The site on this C2 domain-containing protein from Malvoideae posed a problem of mixed chemistry. Its strands and loops set nonpolar patches beside acidic and basic side chains, so a binder had to cover the former without stranding the charges.

Target sequence: MTSMDELMGLLRIHVKRGINLAVRDVRTSDPYVVVRMGTQRLKTKVINKDINPVWNEDLTLPITDPGEPIKLTVFDYDTFSMDDEMGDAEFDIVAFVQALRMDYADFPDGTILAKVQPCRKNCLAEESVVVLREGKVLQDLCLRLRNVECGEVELQLEWIEVPGCKGVSATPTPTA

Starting minibinder, 69 residues: DRLLEVLREMREQSLRQVREDRDRPPDREPRVRAMPVRDADGRFVLVVIRYRPGDEAEVENLLLERFDQ

The two are predicted to dock like this:
Amino acid sequence: MTSMDELMGLLRIHVKRGINLAVRDVRTSDPYVVVRMGTQRLKTKVINKDINPVWNEDLTLPITDPGEPIKLTVFDYDTFSMDDEMGDAEFDIVAFVQALRMDYADFPDGTILAKVQPCRKNCLAEESVVVLREGKVLQDLCLRLRNVECGEVELQLEWIEVPGCKGVSATPTPTA
Amino acid sequence: DRLLEVLREMREQSLRQVREDRDRPPDREPRVRAMPVRDADGRFVLVVIRYRPGDEAEVENLLLERFDQ
């Protein structure tokens, strides 16, 4: 079964850690992260009894529409009842994809390709930088969780090229 | 190769999610997995698997048999 939306590439989301996450189970929480983009849902493993969890887990999304926002929710795992939400955030990959479209092959290692500032319209806790490292375009994000009293999640984005797909220059297919 | 490693990771993640959906059925969440697959011409296409509650074992078998790259 083949999708009508052609693949641009793969977005590898490295879910690094949570910082000062909310308590949902007496004195602690068992957090895991759910990432949603369109109909896709990806989850990290659960970290038991830790409000500063280190997941260091990669969640990889196939990208057909880079304008689609990516939604993130942190849950408290509970074996015997419904999992409680520990906050949510969203982000987009617009700056990341714009950087991927640059002709960066000859740029020095460590070149900053873009900066995204925190503002009321996004969930960034701090400036997010798109940087060239060892030939790879990487973006670090620290997201402040909404709908919760505290907590942040740190992510890093990486792009995986797929031979024969549209690539990052994905434009609408001409009707000519 | 790095792409093949990532594709194997995506397949394993899909298997884990399908198995978890059986064990802890989600409420009102879409049951959809999108997987890049190499076709006979060597091109990658995106295969979308939509499944219903109760179909998890069939989807698991599909992932094991048809997406072993």

All structures and binding effects were computed, not measured. The binder met the target with its first helix, the following loop and two strands. Each mutant was made from the running best, initially this starting design, and compared with it.

Leu3Phe was predicted to hurt binding. Leu3, early in the binder's first helix, lay against target Val162 and Pro163, and the ring reached Leu10 and Ile160 as well. Binder Met10 lost its contact with target Leu10, however, and hydrogen bonds to target Arg41 disappeared, so the extra bulk may have shifted the binder.

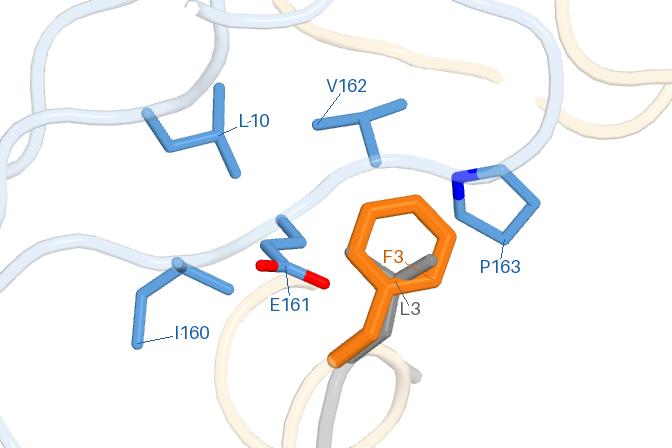
Leu3Phe, with the old side chain in gray, the new one in orange, and target residues including Leu10, Ile160, Val162 and Pro163 in blue. In every panel, a dashed line is a polar contact in that particular model; the text counts only contacts that most of the models share.

What Glu9Arg produced was weaker predicted binding. On the helix, Glu9 formed a salt bridge with target Arg12 while sitting near the like charge of Asp58. Arginine reversed the arrangement, pairing with Asp58 and facing Arg12. The exchange was apparently unequal, and binder Glu29 also lost its bridge to target Arg41.

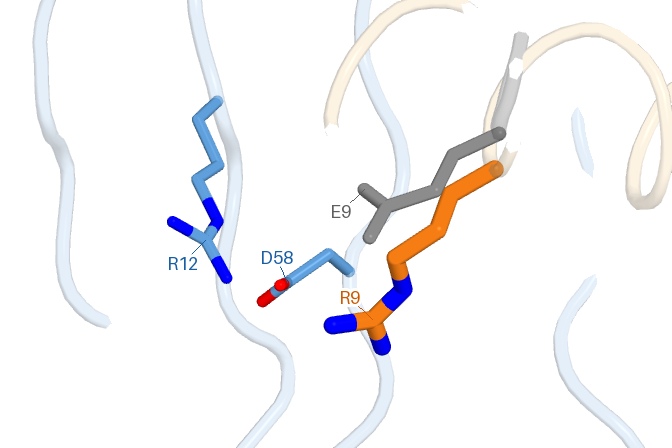
Glu9Arg beside target Arg12 and Asp58.

For Phe44Glu, the computed verdict was strongly unfavorable. Phe44, on the binder's second strand, had covered target Val162 and Pro163, and with glutamate there the binder could not be placed reliably. A carboxylate was probably a poor substitute for a ring against this nonpolar patch.

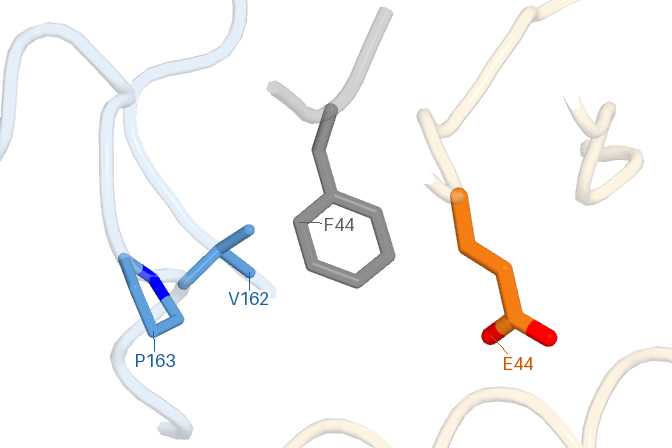
Phe44Glu laid onto the earlier design's pose, with target Val162 and Pro163.

The prediction for Pro30Ala put its effect on binding at about nil. In the binder's loop, proline touched target Thr39 and made a backbone hydrogen bond to Arg41, whereas alanine kept no lasting contact. New contacts from the helix to target Lys43 and Lys45 may have offset the losses around Arg41.

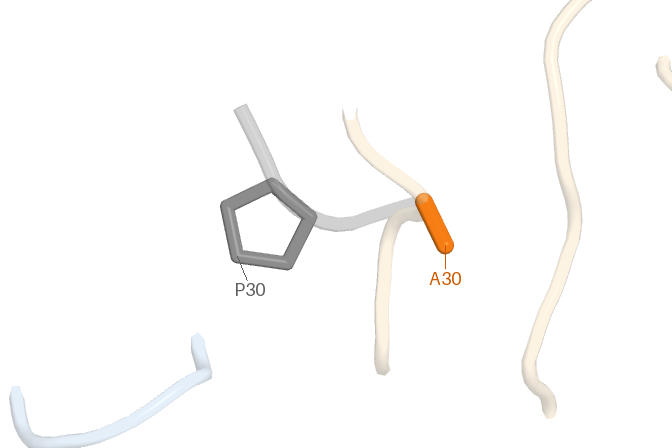
Pro30Ala, with the old binder laid onto the new pose and no target residue near enough to draw.

With Gln13Glu, the binder was expected to bind much less strongly. The neutral helix residue had rested on target Leu59, while glutamate, though nearly the same shape, put a negative charge near target Glu57. Repulsion was a likely cause, and binder Asp21 and Glu29 also lost their salt bridges to target Arg41.

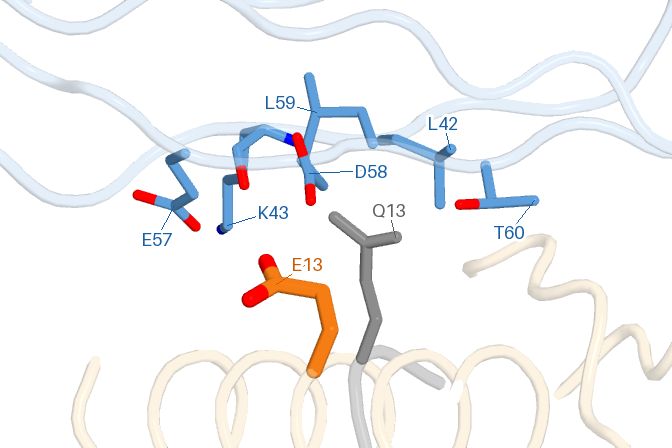
Gln13Glu among target residues including Leu42, Lys43, Glu57 and Leu59.

Leu46Gln hurt predicted binding badly. Leu46, on the second strand, had sat against target Pro62, and the mutant gave no dependable bound arrangement. A flexible, strongly hydrated amide may have fitted poorly there, though there were no new contacts to check this against.

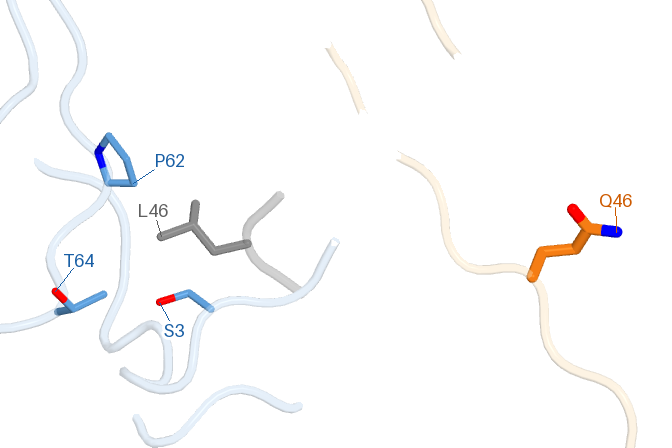
Leu46Gln laid onto the earlier design's pose, with target Ser3, Pro62 and Thr64.

What Asp21Glu yielded in the model was weaker binding. Asp21, late in the helix, formed a salt bridge with target Arg41, but glutamate found no stable partner, and binder Pro30 came away from target Thr39 and Arg41. Since the charge was unchanged, side-chain length seemed to matter.

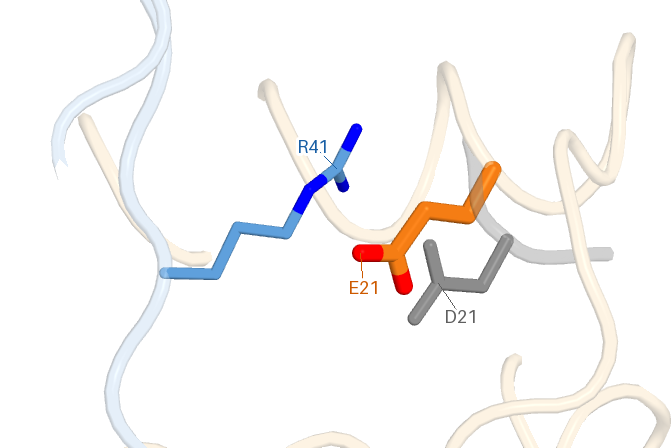
Asp21Glu beside target Arg41.

For Pro36Thr, the computed verdict was essentially no effect. Pro36, on the binder's first strand, leaned on target Leu10, while threonine only grazed Leu7, Leu10 and Val162. The rest of the interface was unchanged, suggesting that the proline ring was dispensable.

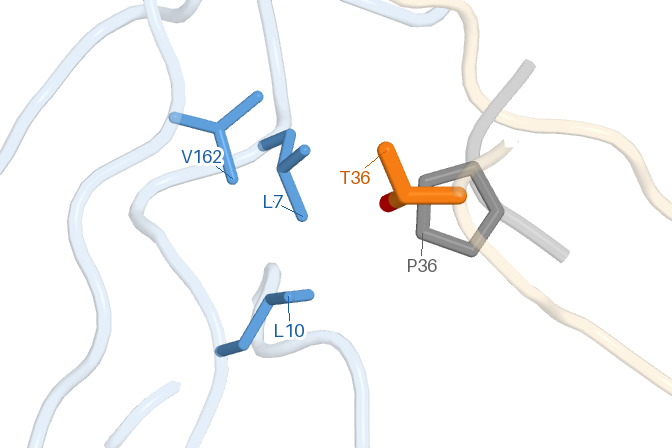
Pro36Thr near target Leu7, Leu10 and Val162.

The prediction for Glu20Val rated its effect on binding as very unfavorable. From the helix, Glu20 lay along target Lys43 and paired with its charge. Valine, short and neutral, scarcely reached the lysine. Losing that pairing probably contributed, along with the loss of binder backbone hydrogen bonds to target Gln40 and Arg41.

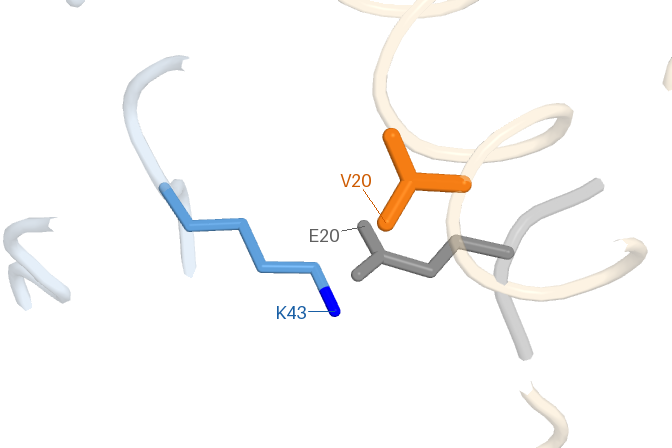
Glu20Val beside target Lys43.

Once given Glu29Tyr, the binder was expected to hold the target less strongly. The loop glutamate had formed salt bridges with target Arg36 and Arg41. Tyrosine still lay against Arg41 but could not balance either charge, which suggested that surface contact alone was not enough here.

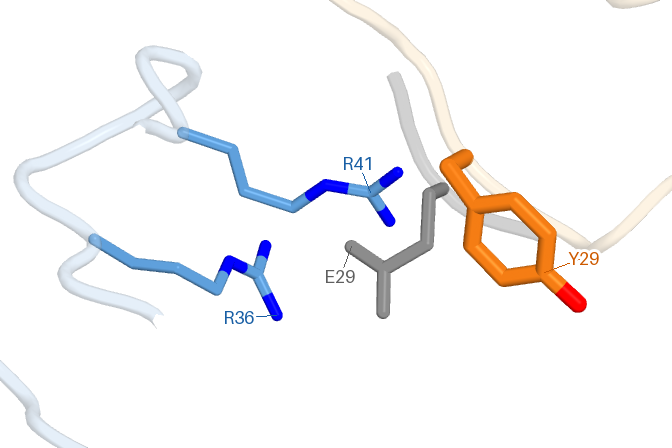
Glu29Tyr with target Arg36 and Arg41.

Met10Trp was computed to hurt binding. The helix methionine covered target Leu10 and Thr60, and tryptophan kept both and added Pro62. Yet binder Leu3 left target Val162, and binder Pro30 left Thr39 and Arg41. The rigid indole may have gained local contact at the expense of the wider fit.

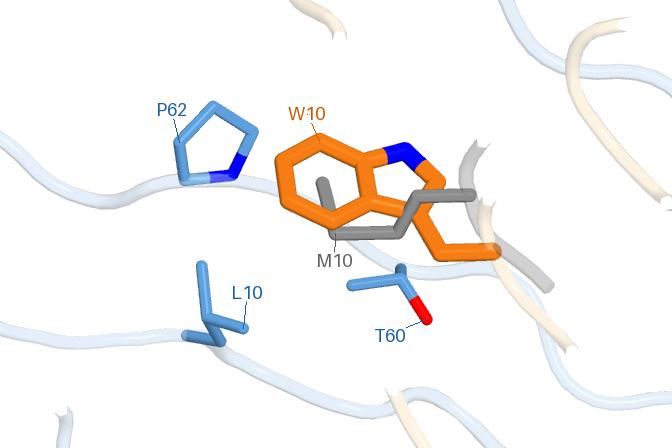
Met10Trp with target Leu10, Thr60 and Pro62.

What Pro36Val produced was tighter predicted binding, and this mutant became the running best. Valine traded proline's contact with target Leu10 for a light brush against Leu7, Leu10 and Val162, just as threonine had, so its own contacts did not explain the gain. A methyl in place of threonine's hydroxyl may have suited these nonpolar neighbors. Elsewhere, binder Gln17 settled against target Leu42 and Lys43.

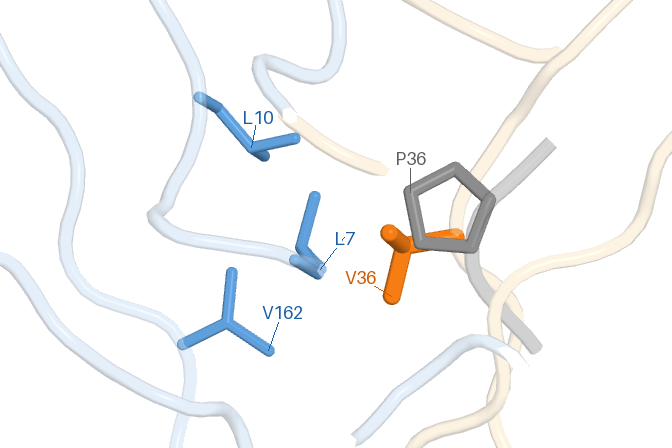
Pro36Val near target Leu7, Leu10 and Val162.

For Gln17Arg, made with Val36 in place, the computed verdict was strongly unfavorable. On the helix, Gln17 lay against target Leu42 and Lys43 and hydrogen-bonded to the Lys43 backbone. Arginine kept none of this, and binder Asp21 lost its bridge to target Arg41. A long cation was probably unwelcome so near Arg41 and Lys43.

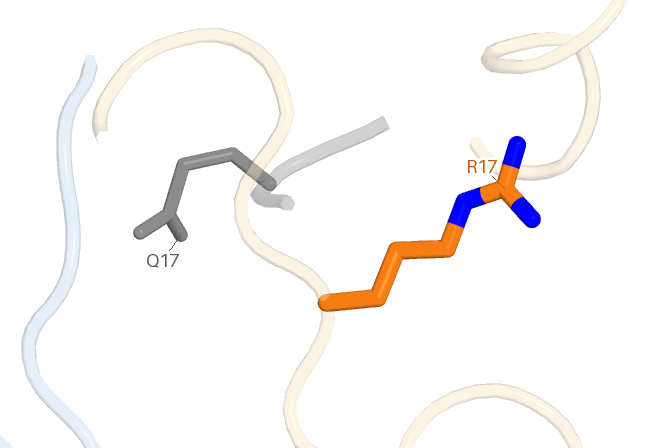
Gln17Arg, with the old binder laid onto the new pose and no target residue near enough to draw.

The prediction for Gln17Ile rated its effect on binding as favorable, and the change joined Val36 in the running best. Isoleucine gave up the hydrogen bond but lay across target Arg41, Leu42 and Lys43, while binder Val6 and Ala34 gained contacts elsewhere. A neutral, branched side chain plausibly suited the leucine and the hydrocarbon stems of the basic residues, without the repulsion that arginine would meet.

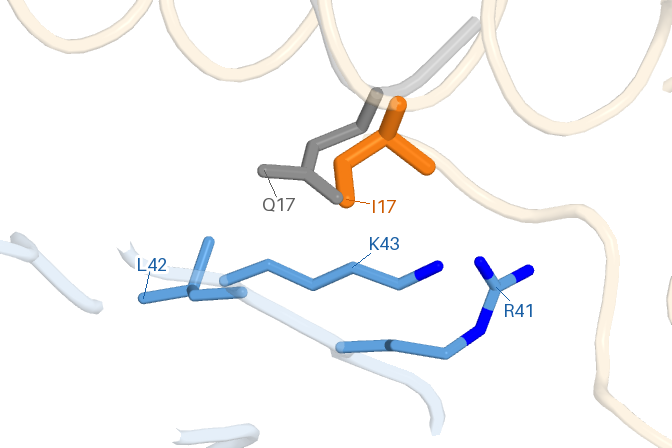
Gln17Ile with target Arg41, Leu42 and Lys43.

With Glu9Tyr added to Ile17 and Val36, the binder was expected to bind far less strongly. Glu9 had still been paired with target Arg12, and the tyrosine mutant yielded no trustworthy complex. Together with the arginine result, this pointed to a preference for an acid here, despite target Asp58 nearby.

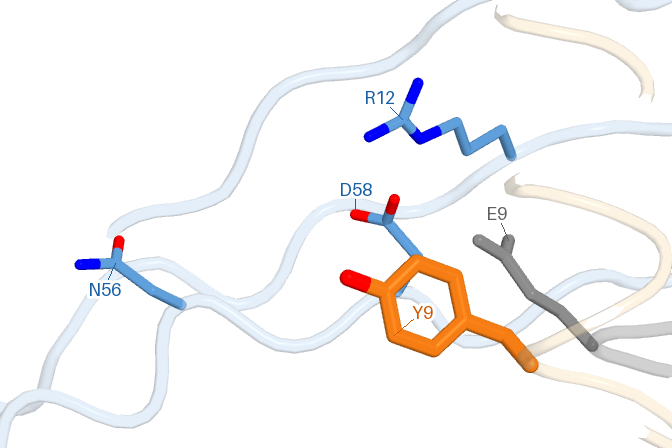
Glu9Tyr with target Arg12, Asn56 and Asp58.

Leu46His left predicted binding about the same, and the running best kept its leucine. Leu46 touched target Ser3 and Pro62. Histidine lay against Leu7 instead, while binder Ala34 took up contact with Pro62. This rearrangement, and a flat ring able to rest on nonpolar surface, may explain why histidine was tolerated where glutamine, in an earlier background, was not.

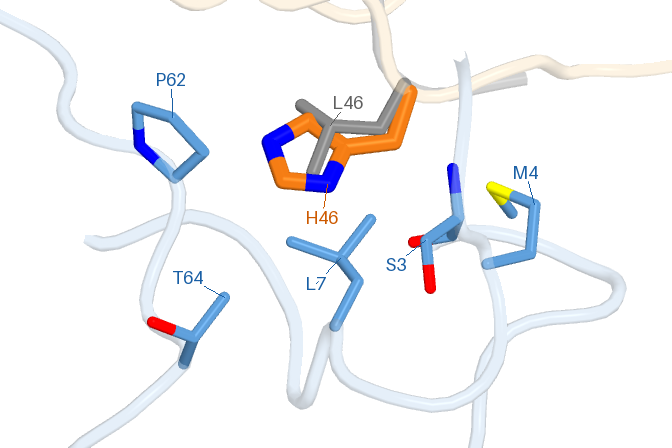
Leu46His among target residues including Ser3, Leu7 and Pro62.

The best design overall carried Gln17Ile and Pro36Val. It was predicted to bind far better than the starting design, with a confidently modelled interface.

Final sequence: DRLLEVLREMREQSLRIVREDRDRPPDREPRVRAMVVRDADGRFVLVVIRYRPGDEAEVENLLLERFDQ

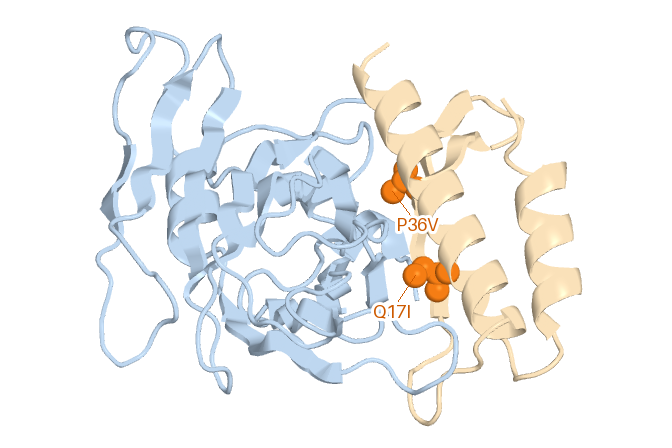
The whole final complex, with the target in pale blue, the binder in pale orange, and the changed side chains Ile17 and Val36 as orange spheres.

For this target, the predictions favored a binder that answered the basic side chains with acids: Glu9 for target Arg12, Glu20 for Lys43, the short Asp21 for Arg41, and Glu29 for Arg36 and Arg41. Alongside these they favored nonpolar side chains of fitting size, with Ile17 across target Arg41 to Lys43, Val36 near Leu7 and Leu10, and Phe44 over Val162 and Pro163. Binder position 46 accepted leucine or histidine, and position 30 proline or alanine.

The predictions argued against removing those acids or lengthening Asp21, and against an acid at binder position 13 or 44, arginine at 17 and glutamine at 46. They also preferred Leu3 and Met10 to larger aromatic residues, which touched more of the target locally while contacts elsewhere were lost.